# A nanobody on the surface of a prolyl isomerase

One tyrosine stands out on this target, a peptidyl-prolyl cis-trans isomerase from Euryarchaeota. It sits in a loop beside a cluster of hydrophobic side chains, offering both an aromatic face and a hydrogen-bonding hydroxyl.

The target: MIKKGDKVKVHYIGRLVNGEIFDTSMEDVAKEEGIYNPERVYEPIEFVVGEGALIEGFEEAVIGMDIGEEKTVTIPPEKAYGERNEMLVQKVPLSAFEGADFEPEEGMMILAEGIPARITEVTDEYVTLDFNHELAGEDLVFTIIVVGKEDNE

The starting nanobody: QVQLVESGGGLVQAGGSLRLSCAASGYTFDIYTIGWFRQAPGKEREGVAAMFIENGLPLYADSVKGRFTISRDKGKNTVYLQMDSLKPEDTATYYCAAELESRGLERYEQWGQGTQVTVSS

This is the structural model for those sequences.
Amino acid sequence: MIKKGDKVKVHYIGRLVNGEIFDTSMEDVAKEEGIYNPERVYEPIEFVVGEGALIEGFEEAVIGMDIGEEKTVTIPPEKAYGERNEMLVQKVPLSAFEGADFEPEEGMMILAEGIPARITEVTDEYVTLDFNHELAGEDLVFTIIVVGKEDNE
Amino acid sequence: QVQLVESGGGLVQAGGSLRLSCAASGYTFDIYTIGWFRQAPGKEREGVAAMFIENGLPLYADSVKGRFTISRDKGKNTVYLQMDSLKPEDTATYYCAAELESRGLERYEQWGQGTQVTVSS
Repeated sequence: MIKKGDKVKVHYIGRLVNGEIFDTSMEDVAKEEGIYNPERVYEPIEFVVGEGALIEGFEEAVIGMDIGEEKTVTIPPEKAYGERNEMLVQKVPLSAFEGADFEPEEGMMILAEGIPARITEVTDEYVTLDFNHELAGEDLVFTIIVVGKEDNE
Repeated sequence: QVQLVESGGGLVQAGGSLRLSCAASGYTFDIYTIGWFRQAPGKEREGVAAMFIENGLPLYADSVKGRFTISRDKGKNTVYLQMDSLKPEDTATYYCAAELESRGLERYEQWGQGTQVTVSS
């Protein structure tokens, strides 16, 4: 059974609670789910349990697992990517878009001075830009598969 | 691990100035944003100013625009908050906070211990 201090190799599939995949270490899953990146090396991740290299909820979930075991857990934001940062949500005047070759729309991804932002609200006066990481504030559903381990004996 | 150390707080008269510093050490190449929040007793913590480390783009709360300026040292993850034209309403504990950027399994917030700013009338 995996314990704190063990060096482990795991595969994972990360999903939002609505089932949408956001990341995986498995090439076949990435291709099947339409998120395949040919420049990425798909292989098990390797880490020492309890060193804080990964999100807290993921490290906690592997404790007590055996090699070859598969486990699905839901990790709350406080044990994952944290809550949303209010300073990264900015309202800008609608007039800032008067020179743009597009009309701002809710849900649109744009580059604001070279930084990616999601438009979350458009009103007669303002456009709200959200610079938060896409996973901030989200519960995350991870399927974890233990591939191997080295004991800390 | 990123450690955040604030300095520069103190007591100042209304209309005066203070400069806060936040030094980040550890895994500084992973910082997405670094900035300042504040909390007065009995109030919710609120954002003051933040900066994207990649390009230095500043963000400000409306209540401090034109009075506060966030800046950084070249080549270091040290961020400054220049606070001018201070008002009693600016009295609060000021916290440095960083948001780290990582692969899909790593990302977390780090907070300093806070520094007290008191603005007397």

Numbering runs sequentially along each chain, without an antibody scheme. All structures and binding changes here come from computation, not experiment.

The tyrosine is the target's Y81, and the backbone of the binder's G104 hydrogen-bonds to it. Next along CDR3, L105 reaches into a pocket of target residues Y12, I45, L54, F58 and F142. CDR2 covers a second patch around the target's L88, I115 and F131, while Y32 in CDR1 bonds to the F131 backbone.

## CDR2 and the second patch

The F52Y form of the binder is predicted to grip the target less tightly. In CDR2, F52 rests against the target's L88, I115 and F131. Tyrosine adds a hydroxyl that may find no partner among those greasy side chains, and the model cannot place this design reliably.

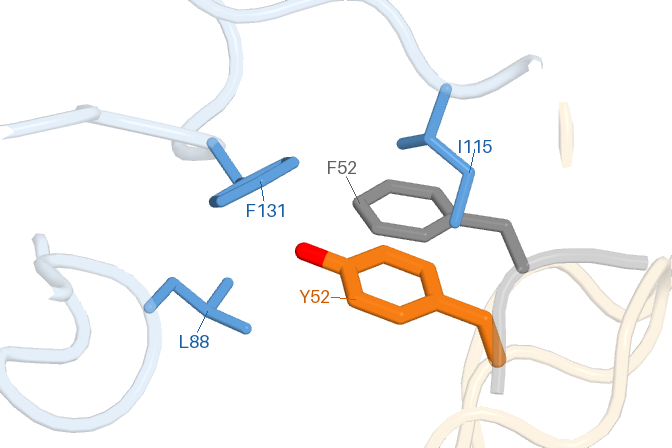
F52Y beside target L88, I115 and F131, with the old side chain gray, the new one orange and target residues blue. Here and below, any dashes link polar atoms that lie close in one sampled model; some don't hold up in repeat predictions, and the text doesn't count them.

In the event of N55I+E99S+E106L, affinity will probably decrease. The binder's N55 hydrogen-bonds to the target's E113 backbone, which an isoleucine side chain cannot do, while the two CDR3 glutamates only graze the target. With three mutations and no dependable structure, the cause stays open.

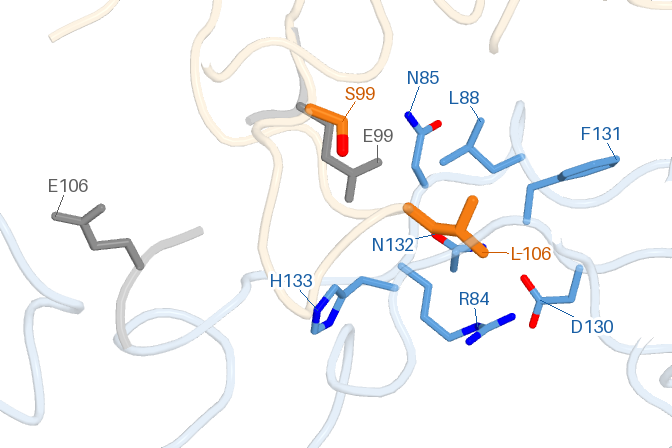
E106L and E99S laid onto the earlier pose, near target N85, L88 and N132.

With L57I, the binder is predicted to bind more tightly. Leucine at this CDR2 position only brushes the target's E113, whereas isoleucine settles against it. Branching closer to the backbone may suit the nonpolar stem of that glutamate. This becomes the best design so far.

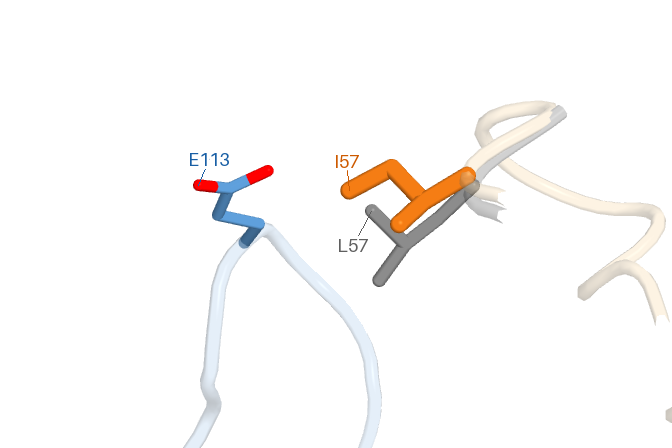
L57I beside target E113, with the old binder laid onto the new pose.

## CDR3, the pocket and its surroundings

Here is the prediction for E54D+L105W+Y108R: binding is sharply down. The design shortens the binder's E54, which lies on target I115, and replaces Y108, which leans on target Y81 and H133. It also asks a pocket that holds leucine to accept tryptophan. Crowding is plausible, but no trustworthy structure emerges to show it.

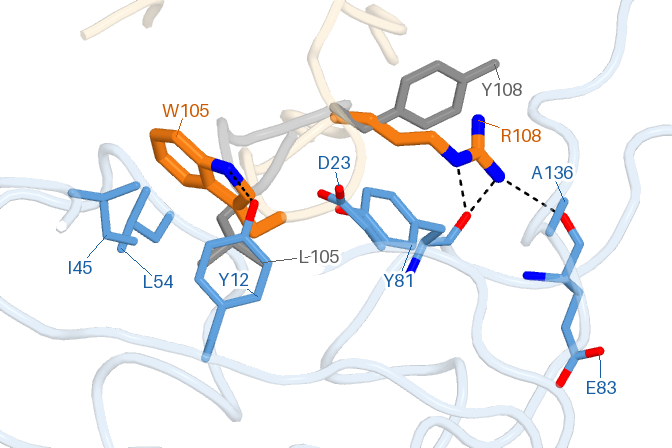
L105W and Y108R among target Y12, I45, L54 and Y81.

The F52N+L105Y+Y108G form is expected to grip far less tightly. Asparagine makes the CDR2 contact polar, tyrosine brings bulk and a hydroxyl to the pocket, and glycine removes the ring beside target Y81. Any of these could matter, and the binding position is uncertain.

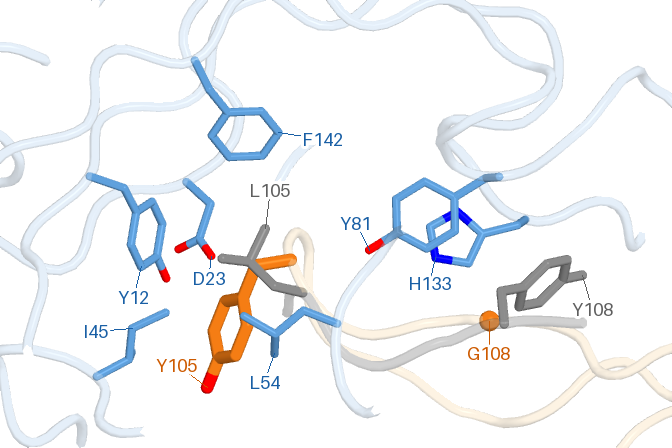
L105Y and Y108G near target Y12, Y81, H133 and F142.

With E106L alone, predicted affinity decreases. Both side chains merely skim the target's A53, L54, I55 and Y81, so the contacts don't explain the drop.

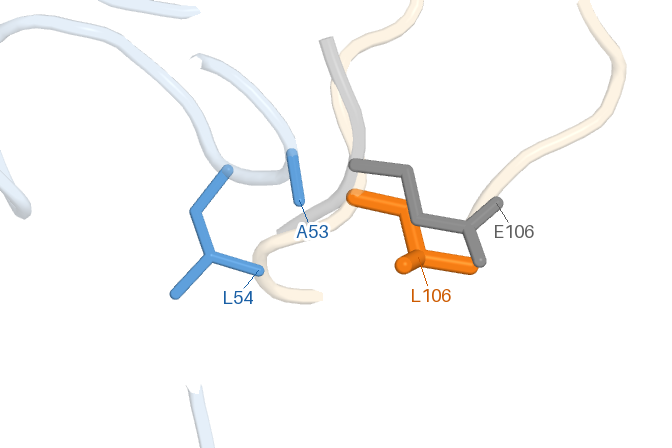
E106L beside target A53 and L54.

With F52M, the binder appears in the model to bind much less tightly, and it finds no settled position. Methionine is hydrophobic but flexible, so the target's L88, I115 and F131 may need a flat, rigid ring as well as a nonpolar surface.

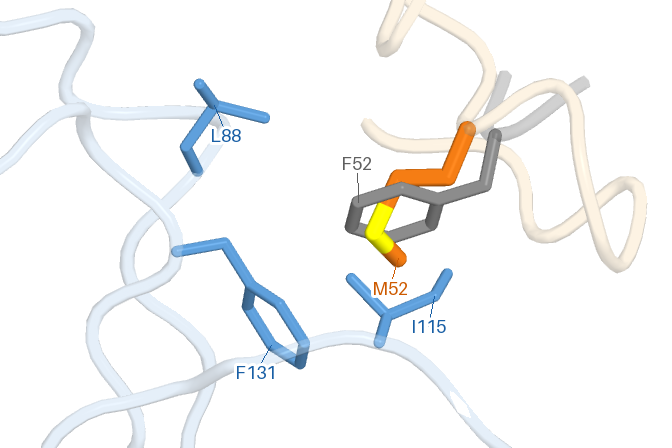
F52M against target L88, I115 and F131.

The computed call for G104V+L105V+R107L is that binding is far down. Valine restricts the backbone at G104 and has less reach than L105, while leucine cannot make R107's hydrogen bond to the target's G52 backbone. Without a reliable structure, these effects cannot be separated.

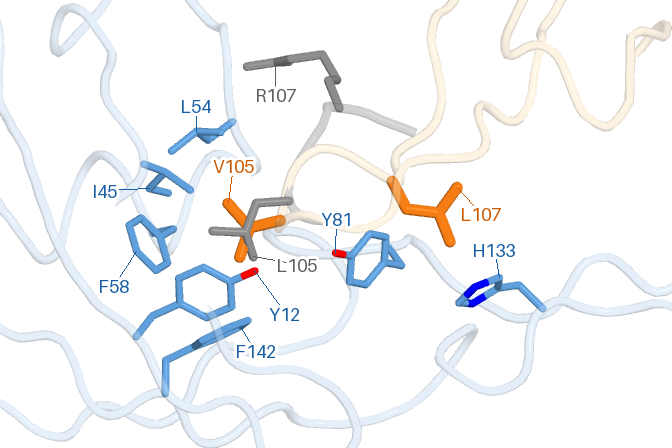
L105V and R107L near target Y12, L54, F58 and Y81.

The L105F form is predicted to hold the target less tightly. Leucine fits among five hydrophobic target residues while its backbone bonds to target I55. Phenylalanine is also nonpolar, yet yields no convincing complex, suggesting that the pocket selects for shape.

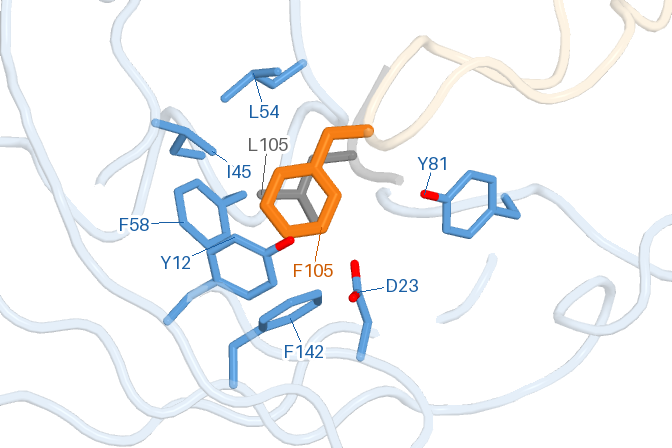
L105F among target Y12, I45, L54, F58 and F142.

## The polar loops and the edges of the site

In the event of N55R+E99R+S102G, predicted affinity rises greatly. Where the binder's E99 only grazed target N85 and L88, R99 hydrogen-bonds to the target's E83 backbone and N132. A long, positive side chain plausibly suits this acidic target. R55 stays on target I115 but gives up the bond to E113, and G102 drops serine's faint contact with Y81 and H133.

Elsewhere, the binder's R107 gains packing on target L54 and loses its bond to G52, L105 eases off L54, and the binder's E54 leaves target I115. R99 is a tempting explanation, but no design isolates it. All three mutations carry forward with L57I as the best design so far.

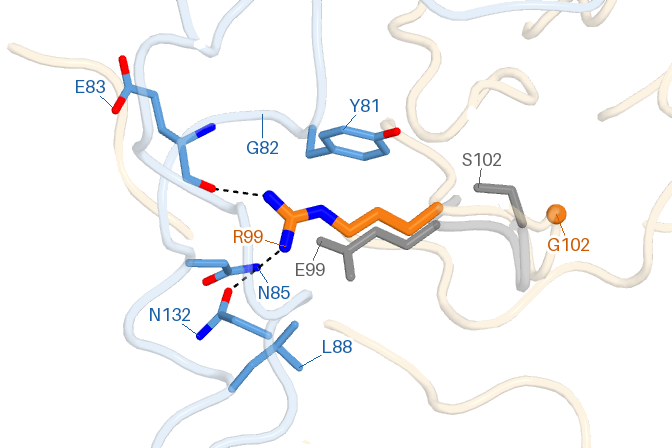
E99R and S102G near target Y81, E83, N85 and N132.

With I57L+R103P+Y108F, modelled binding is much weaker. The binder shifts: F108 lies on target N85 and M87 instead of Y81 and H133, L57 spreads onto I115 and F131, and P103 brushes the G52 loop. Binder Y32 and R99 lose their bonds to the target backbone, which the added packing apparently cannot offset.

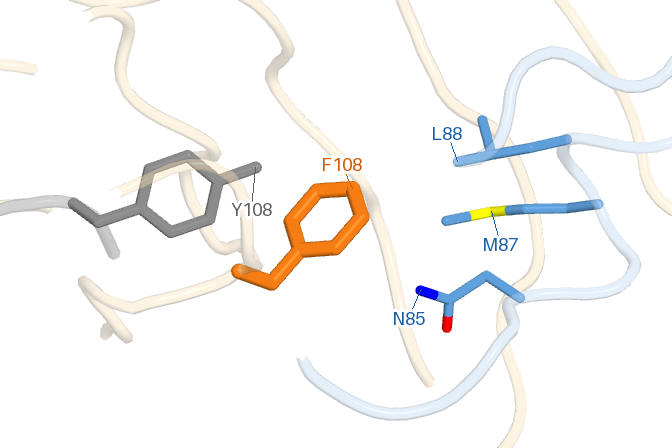
Y108F near target N85, M87 and L88, with the old binder laid onto the new pose.

For F52L+R99Y+G104Q, the forecast is that binding is steeply down. This removes the ring on the CDR2 patch, the arginine linking target E83 and N132, and the glycine at Y81. The model offers no firm arrangement, so blame cannot be assigned.

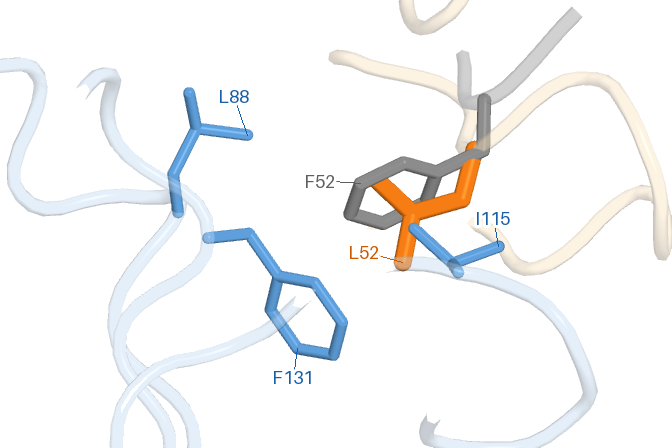
F52L beside target L88, I115 and F131.

The L59N form is expected to grip far more loosely. In CDR2, L59 lies across the target's L88 and Q90. Asparagine is similar in size but polar, and the complex becomes uncertain, so hydrophobic cover probably matters here.

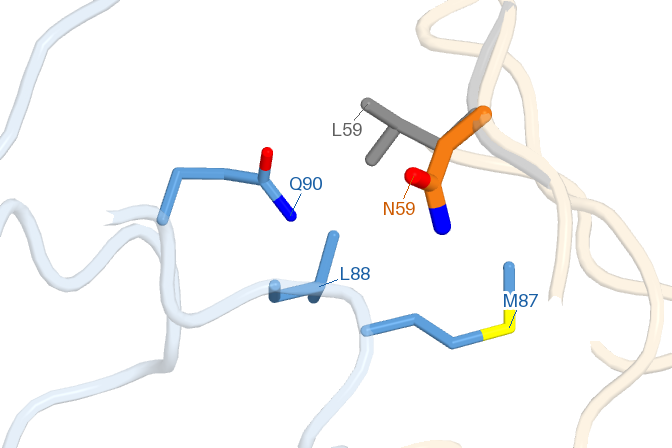
L59N laid onto the earlier pose, near target M87, L88 and Q90.

Given I57V, affinity will probably fall a long way. Valine keeps the early branch but is one carbon shorter, and it touches target I115 instead of E113. Reach seems to count along with branching.

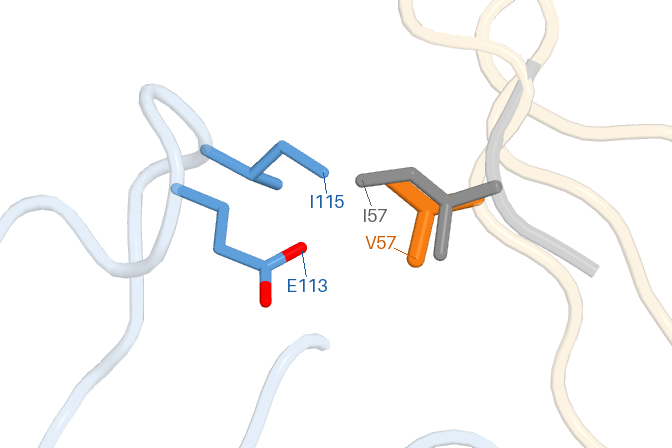
I57V beside target E113 and I115.

## Across the pocket and CDR2

With L105I, the binder is predicted to bind far less tightly. Isoleucine keeps the contacts with target Y12, F58 and F142 and the backbone bond to I55, even adding I45 and L54. However, the binder's Y32 loses its bond to target F131. A different fit in the pocket may unsettle the rest of the interface.

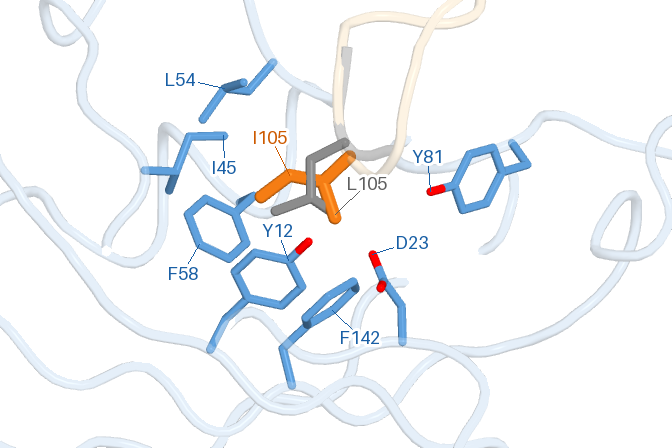
L105I among target Y12, I45, L54, F58 and F142.

Here is the modelled call for T33V+L59I+Y108R: binding is heavily down. V33 in CDR1 gains contact with target L88, I59 trades L88 for M87 while keeping Q90, and R108 still meets Y81 and H133. Binder L105 regains target L54, while R55 leaves I115. These exchanges don't clearly account for so large a loss.

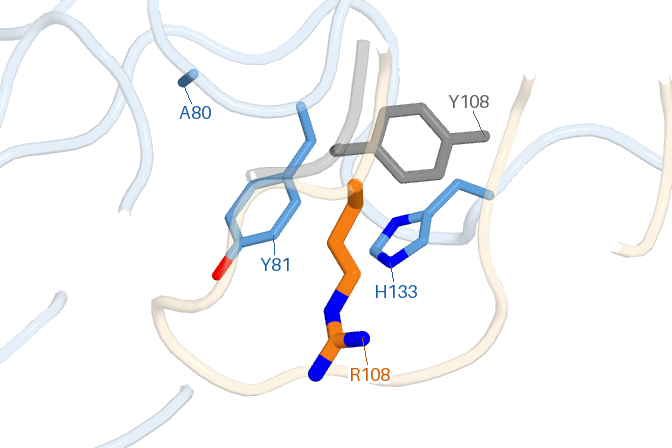
Y108R beside target A80, Y81 and H133.

The I57L form is predicted to grip much less tightly. Leucine only skims target E113 and I115, and although binder L105 regains target L54, Y32 again loses its bond to F131. Isoleucine is thus favored over leucine here in two different backgrounds.

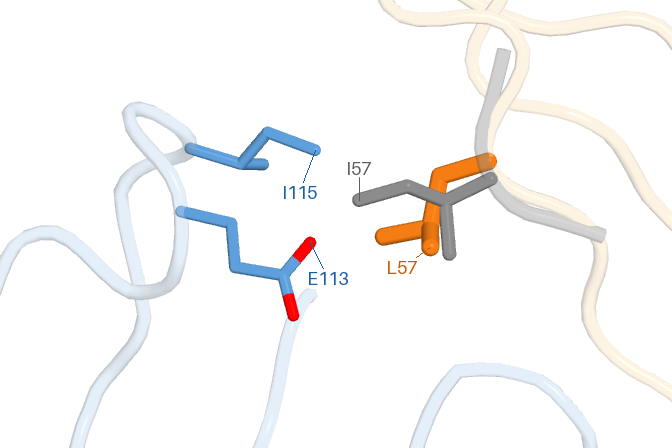
I57L beside target E113 and I115.

In the event of R55K+L59D+G104R, expected affinity drops sharply. Lysine alters the contact with target I115, aspartate puts a charge against L88, and arginine adds bulk where glycine approaches Y81. No credible structure distinguishes their effects.

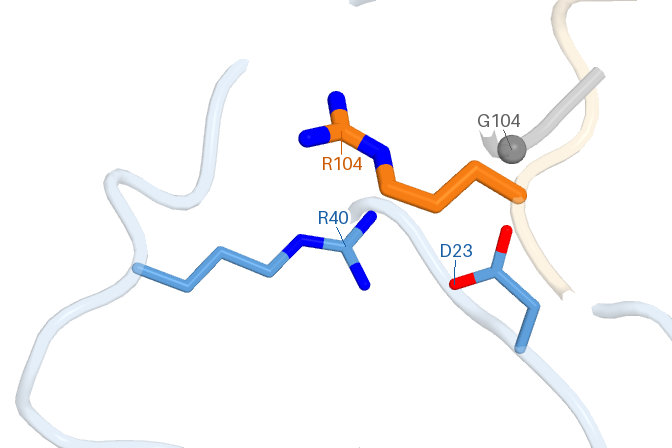
G104R near target D23 and R40.

## What this target wants

The best design overall is N55R+L57I+E99R+S102G, with a confidently modelled interface and much stronger predicted binding than the starting nanobody.

Its sequence: QVQLVESGGGLVQAGGSLRLSCAASGYTFDIYTIGWFRQAPGKEREGVAAMFIERGIPLYADSVKGRFTISRDKGKNTVYLQMDSLKPEDTATYYCAARLEGRGLERYEQWGQGTQVTVSS

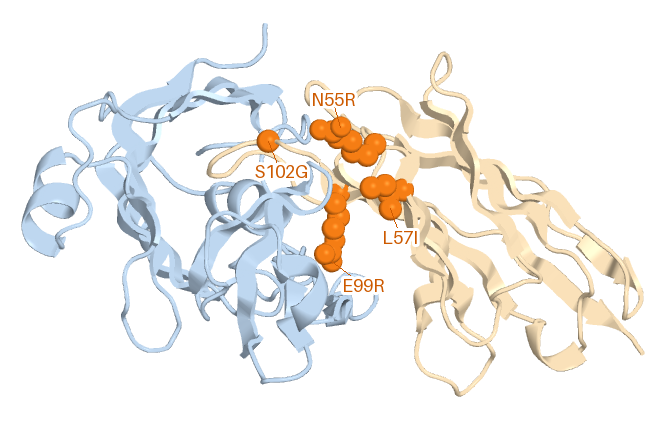
The final complex, with the target pale blue, the binder pale orange and the side chains that differ from the start as orange spheres.

The predictions favor precisely shaped hydrophobic side chains at four binder positions. Leucine at 105 fills the pocket at target Y12, F58 and F142, and phenylalanine at 52 covers L88, I115 and F131. Isoleucine at 57 rests on E113, and leucine at 59 on L88 and Q90.

Around these, they favor keeping the binder's hydrogen bonds: Y32 to the target's F131 backbone, G104 to Y81, R107 to the backbone of A53 and L54, and R99 to E83 and N132. R55, R99 and G102 are supported only as a set. Likewise, G104, R107 and Y108, which lies on target Y81 and H133, were only ever changed alongside other residues.

The predictions argue against aromatic rings at 105, polar side chains at 52 or 59, and leucine at 106. Even conservative swaps such as L105I and I57V are costly in the model, and extra contacts are no guarantee of tighter predicted binding.